The target is the cytoplasmic chaperone TorD from Sphingomonas, possibly a single domain of it.

Target sequence: MEQLSPTDALREAISRVGSQSAMGRLVGVTQAAVWGWLKLNKPLPAEHVLLVERETGIPKEVLRPDIYPDDSATPRASLEPAR

Starting nanobody (VHH), numbered sequentially like the target: QVQLVESGGGLVQAGGSLRLSCAASGFTISDNAMHWYRQAPGKEREWVAAIIQILDSTHYADSVKGRFTISRDNAKNTVYLQMNSLKPEDTAVYYCNVRLEVSPGVYEPYWGQGTQVTVSS

Computed backbone of the complex, before any changes:
Amino acid sequence: MEQLSPTDALREAISRVGSQSAMGRLVGVTQAAVWGWLKLNKPLPAEHVLLVERETGIPKEVLRPDIYPDDSATPRASLEPAR
Amino acid sequence: QVQLVESGGGLVQAGGSLRLSCAASGFTISDNAMHWYRQAPGKEREWVAAIIQILDSTHYADSVKGRFTISRDNAKNTVYLQMNSLKPEDTAVYYCNVRLEVSPGVYEPYWGQGTQVTVSS
């Protein structure tokens, strides 16, 4: 409730680009594929995450938290990553 | 070095208009999606509008559709937000934003300092 689920993040991304068809054009798939992700409550497929983050502004950590851990889980104590 | 500088904010009466500018340096605006966000006191920053170059299109939050227009002048490397029919609810600091690749596969958001818009009733 406090945070968008990955499927809800996908819906917000689609809203920001205008339509399922526009999302399909952005990421190079058909509108039917985008509809299929929503129908099955899937998150955005991993191969599209960085492009969608770049274009919509929705962070990769919200789109796919299972792949990209939230940097806020790394406290302010680290100005530079350890490696 | 990447810099975004917003300007054009001010005090305006309800029903009035303002045009915000976002002057960009250190990158080319025509190669990137550009966004406007706003943040009212005590509220979270909210998305307002985008110009998405890959789609050659503009998009807006429902609360501003029909009243706001995002545009750009590539020769000046500047993005604009034309705000018409302003309401007191539009009172906020307005930020422009871009995400740029800082290392392979790593994109970071860049923000300007913001420009204050105050709409009086």

All binding outcomes here are predictions drawn from modeled target–binder complexes, not measurements.

## Step 1: position 54

Changing I to V at position 54, in the binder's CDR2, gives a predicted gain in binding over the starting design. I54 rests against the target's helical residues L26 and E55. V54 keeps that packing and adds a hydrogen bond from its backbone to E55, as does its neighbor Q53. Valine is branched like isoleucine but one carbon smaller, which may let the loop settle closer. V54 is carried forward.

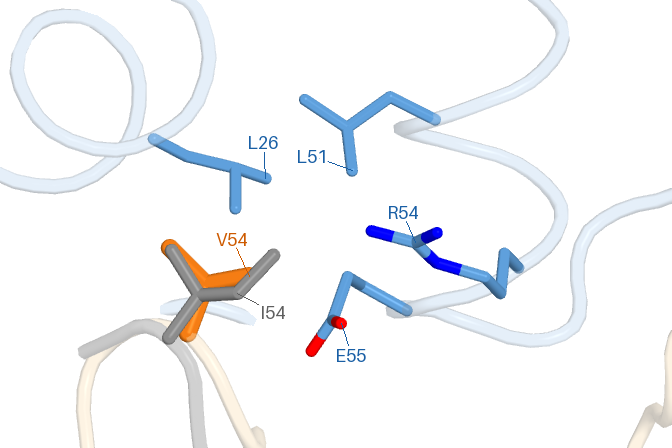
I to V at position 54 beside target L26, L51, R54 and E55, with the old side chain gray, the new one orange and target residues blue. Each close-up shows one of several predicted models, with close polar atoms joined by dashes; the description keeps to bonds found in a majority of the models.

## Step 2: positions 99 and 107

After two CDR3 changes, R to Y at position 99 and Y to Q at position 107, predicted binding improves. R99 forms a salt bridge with target E53; Y99 gives this up and lies against target E53, R54 and G57. Y107 touches and hydrogen-bonds to target R54, whereas Q107 packs against L50 and R54 and hydrogen-bonds to E53 and the backbone of L50, while its own backbone bonds to K60.

Broader packing and a richer polar network plausibly outweigh the lost salt bridge, though neither change can take the credit alone. Both join the running best.

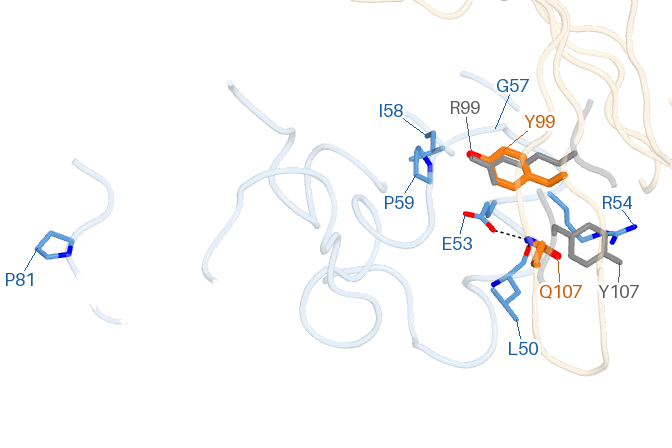
R to Y at position 99 and Y to Q at position 107, with target L50, E53, R54 and G57.

## Step 3: position 55

L to F at position 55, in CDR2, is expected to lower affinity sharply. The binder's L55 sits against A22, R25 and L26 on a target helix, and F55 touches the same residues. Elsewhere, binder H35 loses its packing against target E55. The contacts explain little of so large a loss, but a rigid, flat ring may fit this patch less well than leucine does.

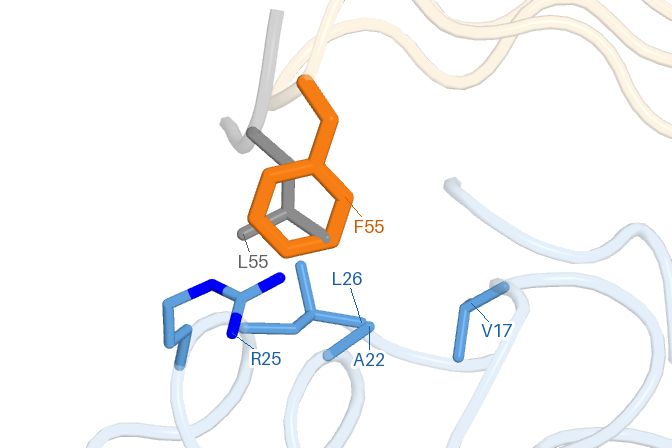
L to F at position 55, with target V17, A22, R25 and L26.

## Step 4: positions 33 and 55

Combining A to T at position 33, in CDR1, with L to F at position 55 gives a large predicted loss relative to the running best. Binder A33 touches target E55, and the hydroxyl-bearing T33 adds a hydrogen bond to it. F55 keeps leucine's partners, but the binder shifts, and its H35 and I52 lose contact with target E55. Since F55 is costly by itself, we cannot judge T33 separately.

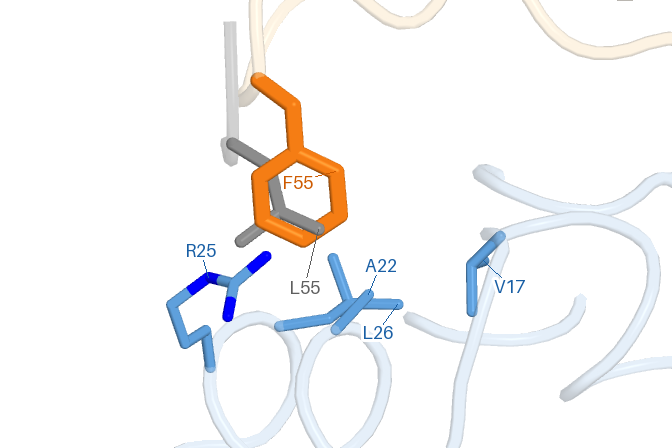
L to F at position 55 in the double variant, with target A22, R25 and L26.

## Step 5: positions 52 and 55

With I to V at position 52 and L to H at position 55, both in CDR2, modeled binding deteriorates severely. In the running best, I52 touches target V17 and E55, beside the patch that binder L55 covers. The variant cannot be placed reliably, so its contacts are unknown. Shortening one hydrophobic side chain and making the other polar may undermine the loop's packing, but their shares cannot be separated.

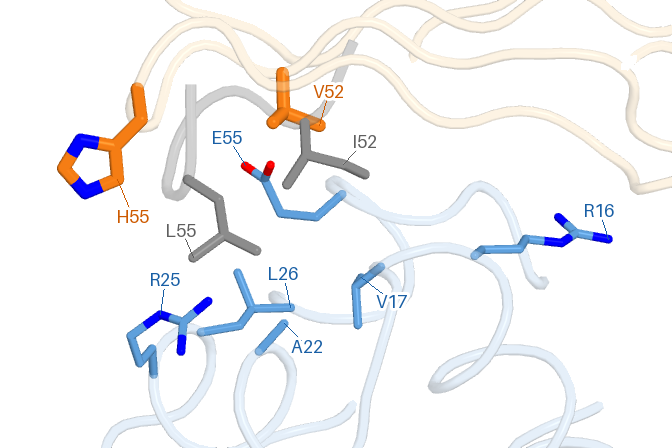
I to V at position 52 and L to H at position 55, laid onto the earlier pose near target V17, A22, R25, L26 and E55.

## Step 6: positions 99 and 107

Y to K at position 99, together with Q to N at position 107, is expected to lower affinity. K99 restores a salt bridge with target E53 and hydrogen-bonds to the backbone of G57, though it no longer packs against that glycine. The shorter N107 still bonds to target L50 and E53 and adds a bond to R54, but loses the L50 packing and the K60 bond. Either change could be responsible; regaining the salt bridge is not enough to favor the pair.

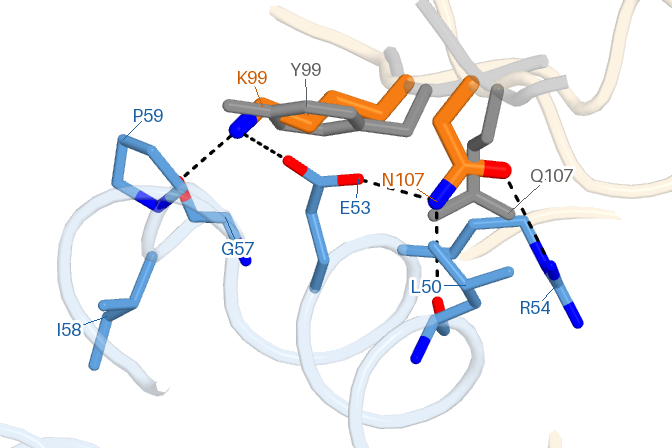
Y to K at position 99 and Q to N at position 107, with target L50, E53, R54 and G57.

## Step 7: position 31

For D to E at position 31, in CDR1, the predicted result is parity with the running best. D31 only grazes target R54, and E31 makes no lasting contact. The charge is preserved and the position lies at the rim, which probably explains the indifference. D31 stays.

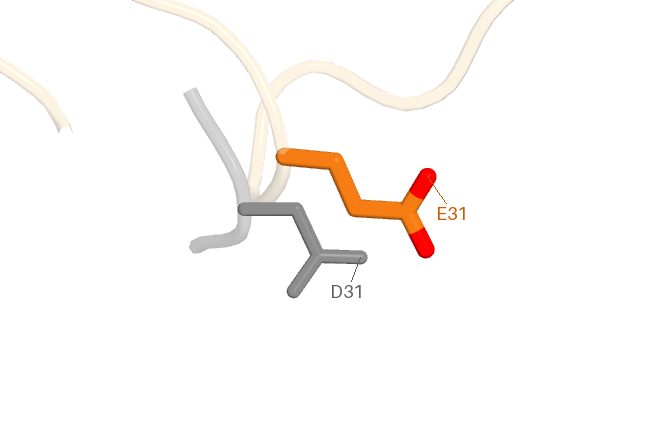
D to E at position 31, with no target residue near enough to be drawn.

## Step 8: position 55

After L to V at position 55, predicted binding falls steeply. Leucine reaches target A22, R25 and L26, while valine merely brushes L26. Both are hydrophobic, so the likely problem is reach. Compare step 1: removing one carbon is favorable at binder position 54 and costly right next door.

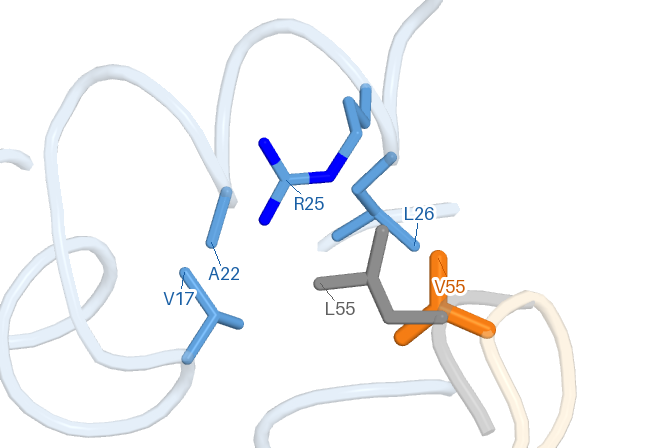
L to V at position 55, with target V17, A22, R25 and L26.

## Step 9: position 54

V to E at position 54 is expected to weaken binding greatly. Binder E54 still touches target L26 and E55, but it loses valine's backbone hydrogen bond and brings a negative charge close to that of E55. The binder shifts, and its L55 comes away from target A22. Charge repulsion, plus the cost of placing a carboxylate against a leucine, is a reasonable explanation.

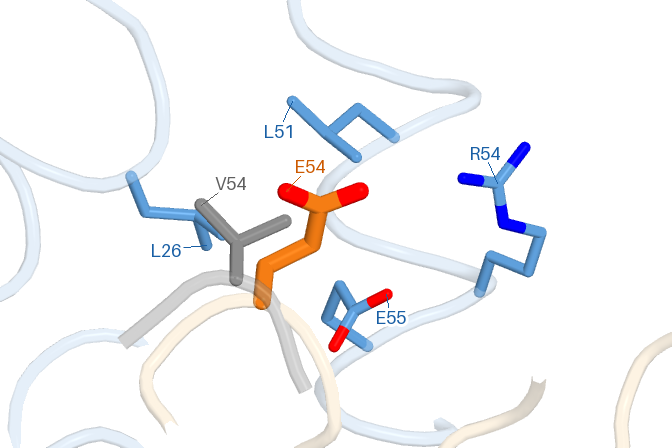
V to E at position 54, with target L26, L51, R54 and E55.

## Step 10: positions 54 and 100

Pairing V to E at position 54 with L to D at position 100, in CDR3, produces a large predicted loss. Binder V54 engages target L26 and E55, while L100 has no persistent partner on the target. No dependable binding arrangement emerges for the variant. E54 alone is already damaging, so this tells us little about D100.

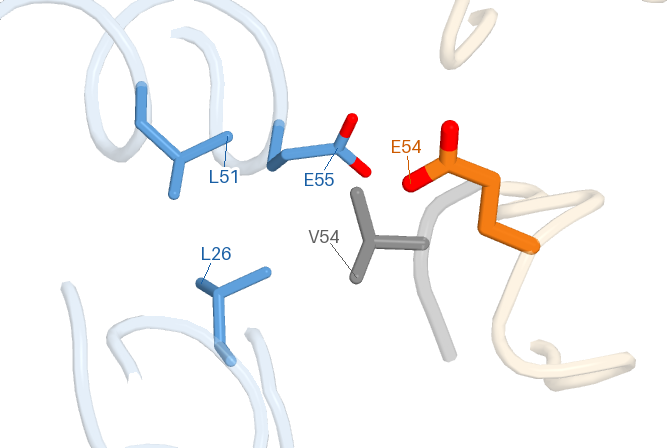
V to E at position 54 in the double variant, laid onto the earlier pose near target L26, L51 and E55.

## Step 11: position 35

With H to N at position 35, in CDR1, computed binding deteriorates drastically. H35 hydrogen-bonds to the backbone of target R54 and touches E55, T56 and G57, where a helix ends and a loop begins. The variant's placement is too uncertain to read contacts from. Asparagine can also form hydrogen bonds, so histidine's reach and ring shape probably matter here.

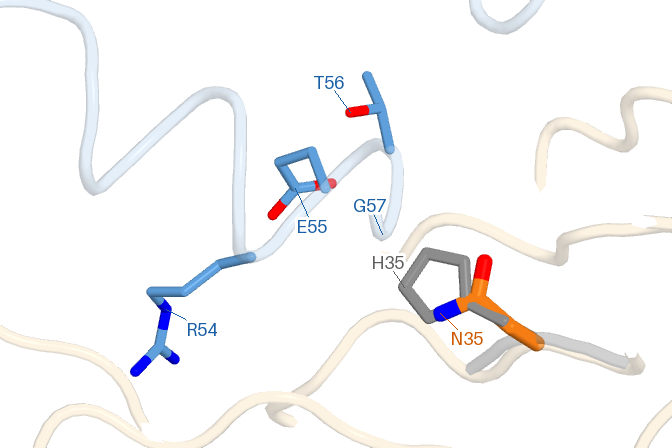
H to N at position 35, laid onto the earlier pose near target R54, E55, T56 and G57.

## Step 12: position 107

Q to L at position 107 is expected to reduce affinity considerably. L107 retains the packing against target L50 and R54, but the hydrogen bonds to L50, E53 and K60 all disappear. A salt bridge appearing between binder E108 and target R76 does not compensate. Because this change stands alone, it suggests that glutamine's polar network is worth more than a hydrophobic side chain of similar size.

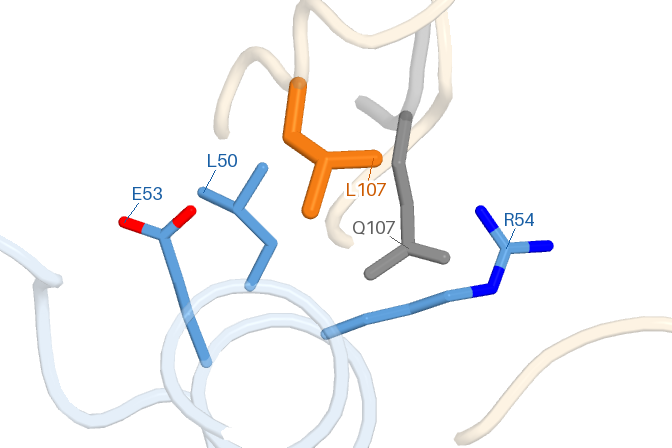
Q to L at position 107, with target L50, E53 and R54.

## Step 13: position 99

The variant with Y to F at position 99 is predicted to bind on a par with the running best. F99 keeps tyrosine's contacts with target E53, R54 and G57 and also touches P81, near the end of the target sequence. Binder P109 and W111 meet P81 too, without evident benefit. The ring appears to do the work, and the hydroxyl seems dispensable. Y99 is retained.

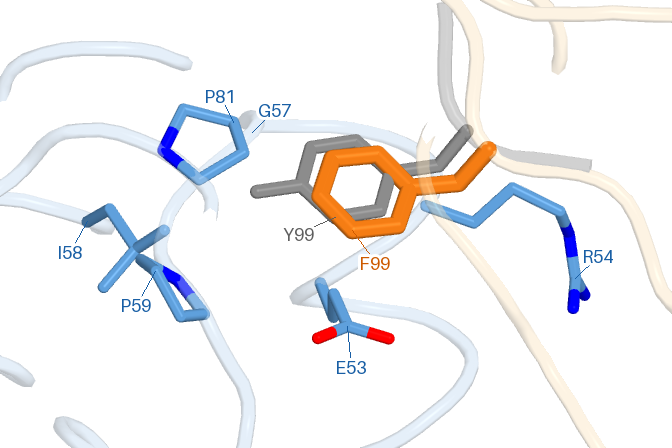
Y to F at position 99, with target E53, R54, G57 and P81.

## Step 14: positions 32 and 53

After N to L at position 32, in CDR1, and Q to A at position 53, in CDR2, predicted binding remains comparable. N32 hydrogen-bonds to target R54, and the backbone of Q53 to target E55; neither replacement holds a stable contact. Meanwhile, binder H35 moves its hydrogen bond to the backbone of target E55, and binder L55 picks up target V17. The lost bonds may be minor, or offset by these adjustments. Neither change is kept.

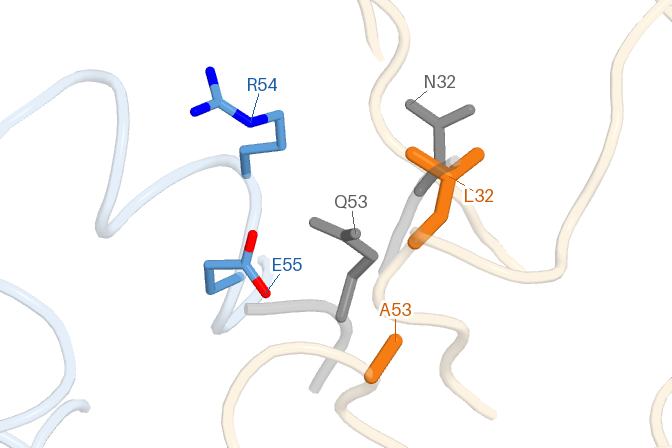
N to L at position 32 and Q to A at position 53, with target R54 and E55.

## Step 15: position 99

Y to W at position 99 is expected to lower affinity substantially. Tyrosine lies against target E53, R54 and G57, but with tryptophan the binder finds no convincing position on the target. Since phenylalanine is tolerated, we can infer that the site accommodates a single ring and that the fused rings of tryptophan are too bulky.

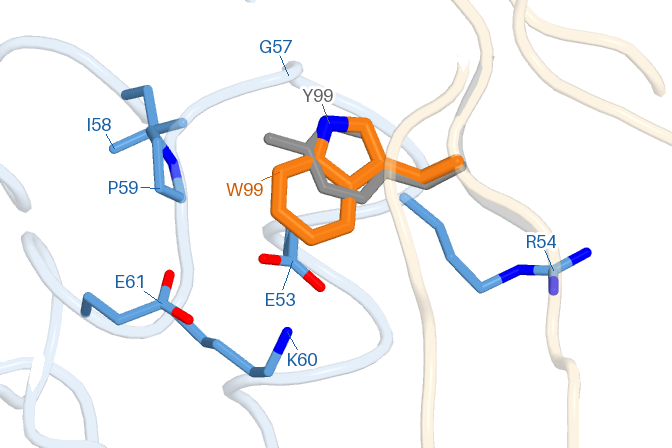
Y to W at position 99, laid onto the earlier pose near target E53, R54, G57 and P59.

## Step 16: positions 32 and 99

For N to D at position 32 combined with Y to W at position 99, the predicted result is a large loss relative to the running best. D32 loses asparagine's hydrogen bond to target R54 and forms no salt bridge in its place. W99 touches tyrosine's partners plus target P59, but the binder is displaced, and its H35 and I52 lose their packing against target E55. This fits the idea that tryptophan crowds the site, and leaves the effect of D32 unresolved.

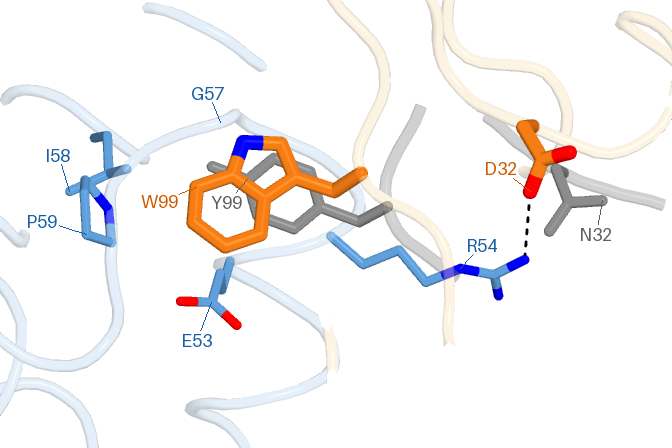
N to D at position 32 and Y to W at position 99, with target E53, R54, G57 and P59.

## Step 17: position 55

After L to K at position 55, modeled binding drops sharply. Leucine's packing against target A22, R25 and L26 gives way to a complex too uncertain to interpret. Lysine would bring a positive charge to a largely nonpolar patch beside R25, a plausible mismatch. Together with the phenylalanine and valine results, this suggests that size, shape and nonpolar character all count here.

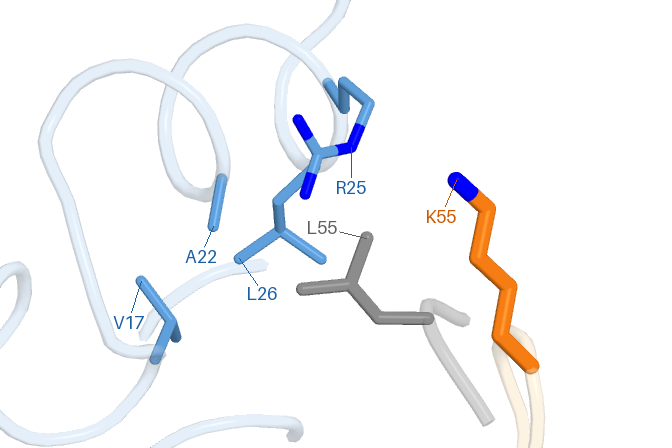
L to K at position 55, laid onto the earlier pose near target A22, R25 and L26.

## What the target wants from a binder

The overall best is the design from step 2, carrying I to V at position 54, R to Y at position 99 and Y to Q at position 107. It is predicted to bind far better than the starting design, and its interface is modeled with confidence.

Final sequence: QVQLVESGGGLVQAGGSLRLSCAASGFTISDNAMHWYRQAPGKEREWVAAIIQVLDSTHYADSVKGRFTISRDNAKNTVYLQMNSLKPEDTAVYYCNVYLEVSPGVQEPYWGQGTQVTVSS

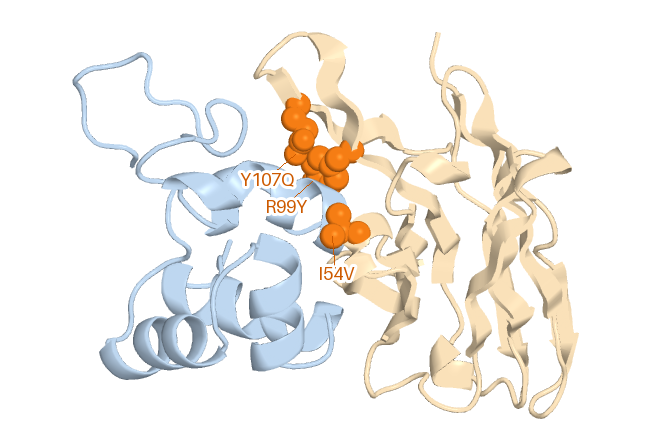
The final complex, with the target pale blue, the binder pale orange and the side chains that differ from the start as orange spheres.

The predictions favor closely fitted aliphatic side chains in CDR2: valine at binder position 54, against target L26 and E55, and leucine at position 55, against target A22, R25 and L26. Along the target's stretch from L50 to K60, they favor histidine at binder position 35, a single aromatic ring (Y or F) at 99, and glutamine at 107 for its combination of packing and hydrogen bonds.

Binder Y37, W47 and H59 engage the target around R16 and V17, but are never varied, so their preferences are unknown. Binder positions 31, 32 and 53 look more permissive.

The predictions argue against a negative charge at binder position 54; a shorter, aromatic or positively charged side chain at 55; asparagine at 35; tryptophan at 99; and leucine at 107. Overall, they favor matching each site's shape and polarity over simply adding bulk or charge.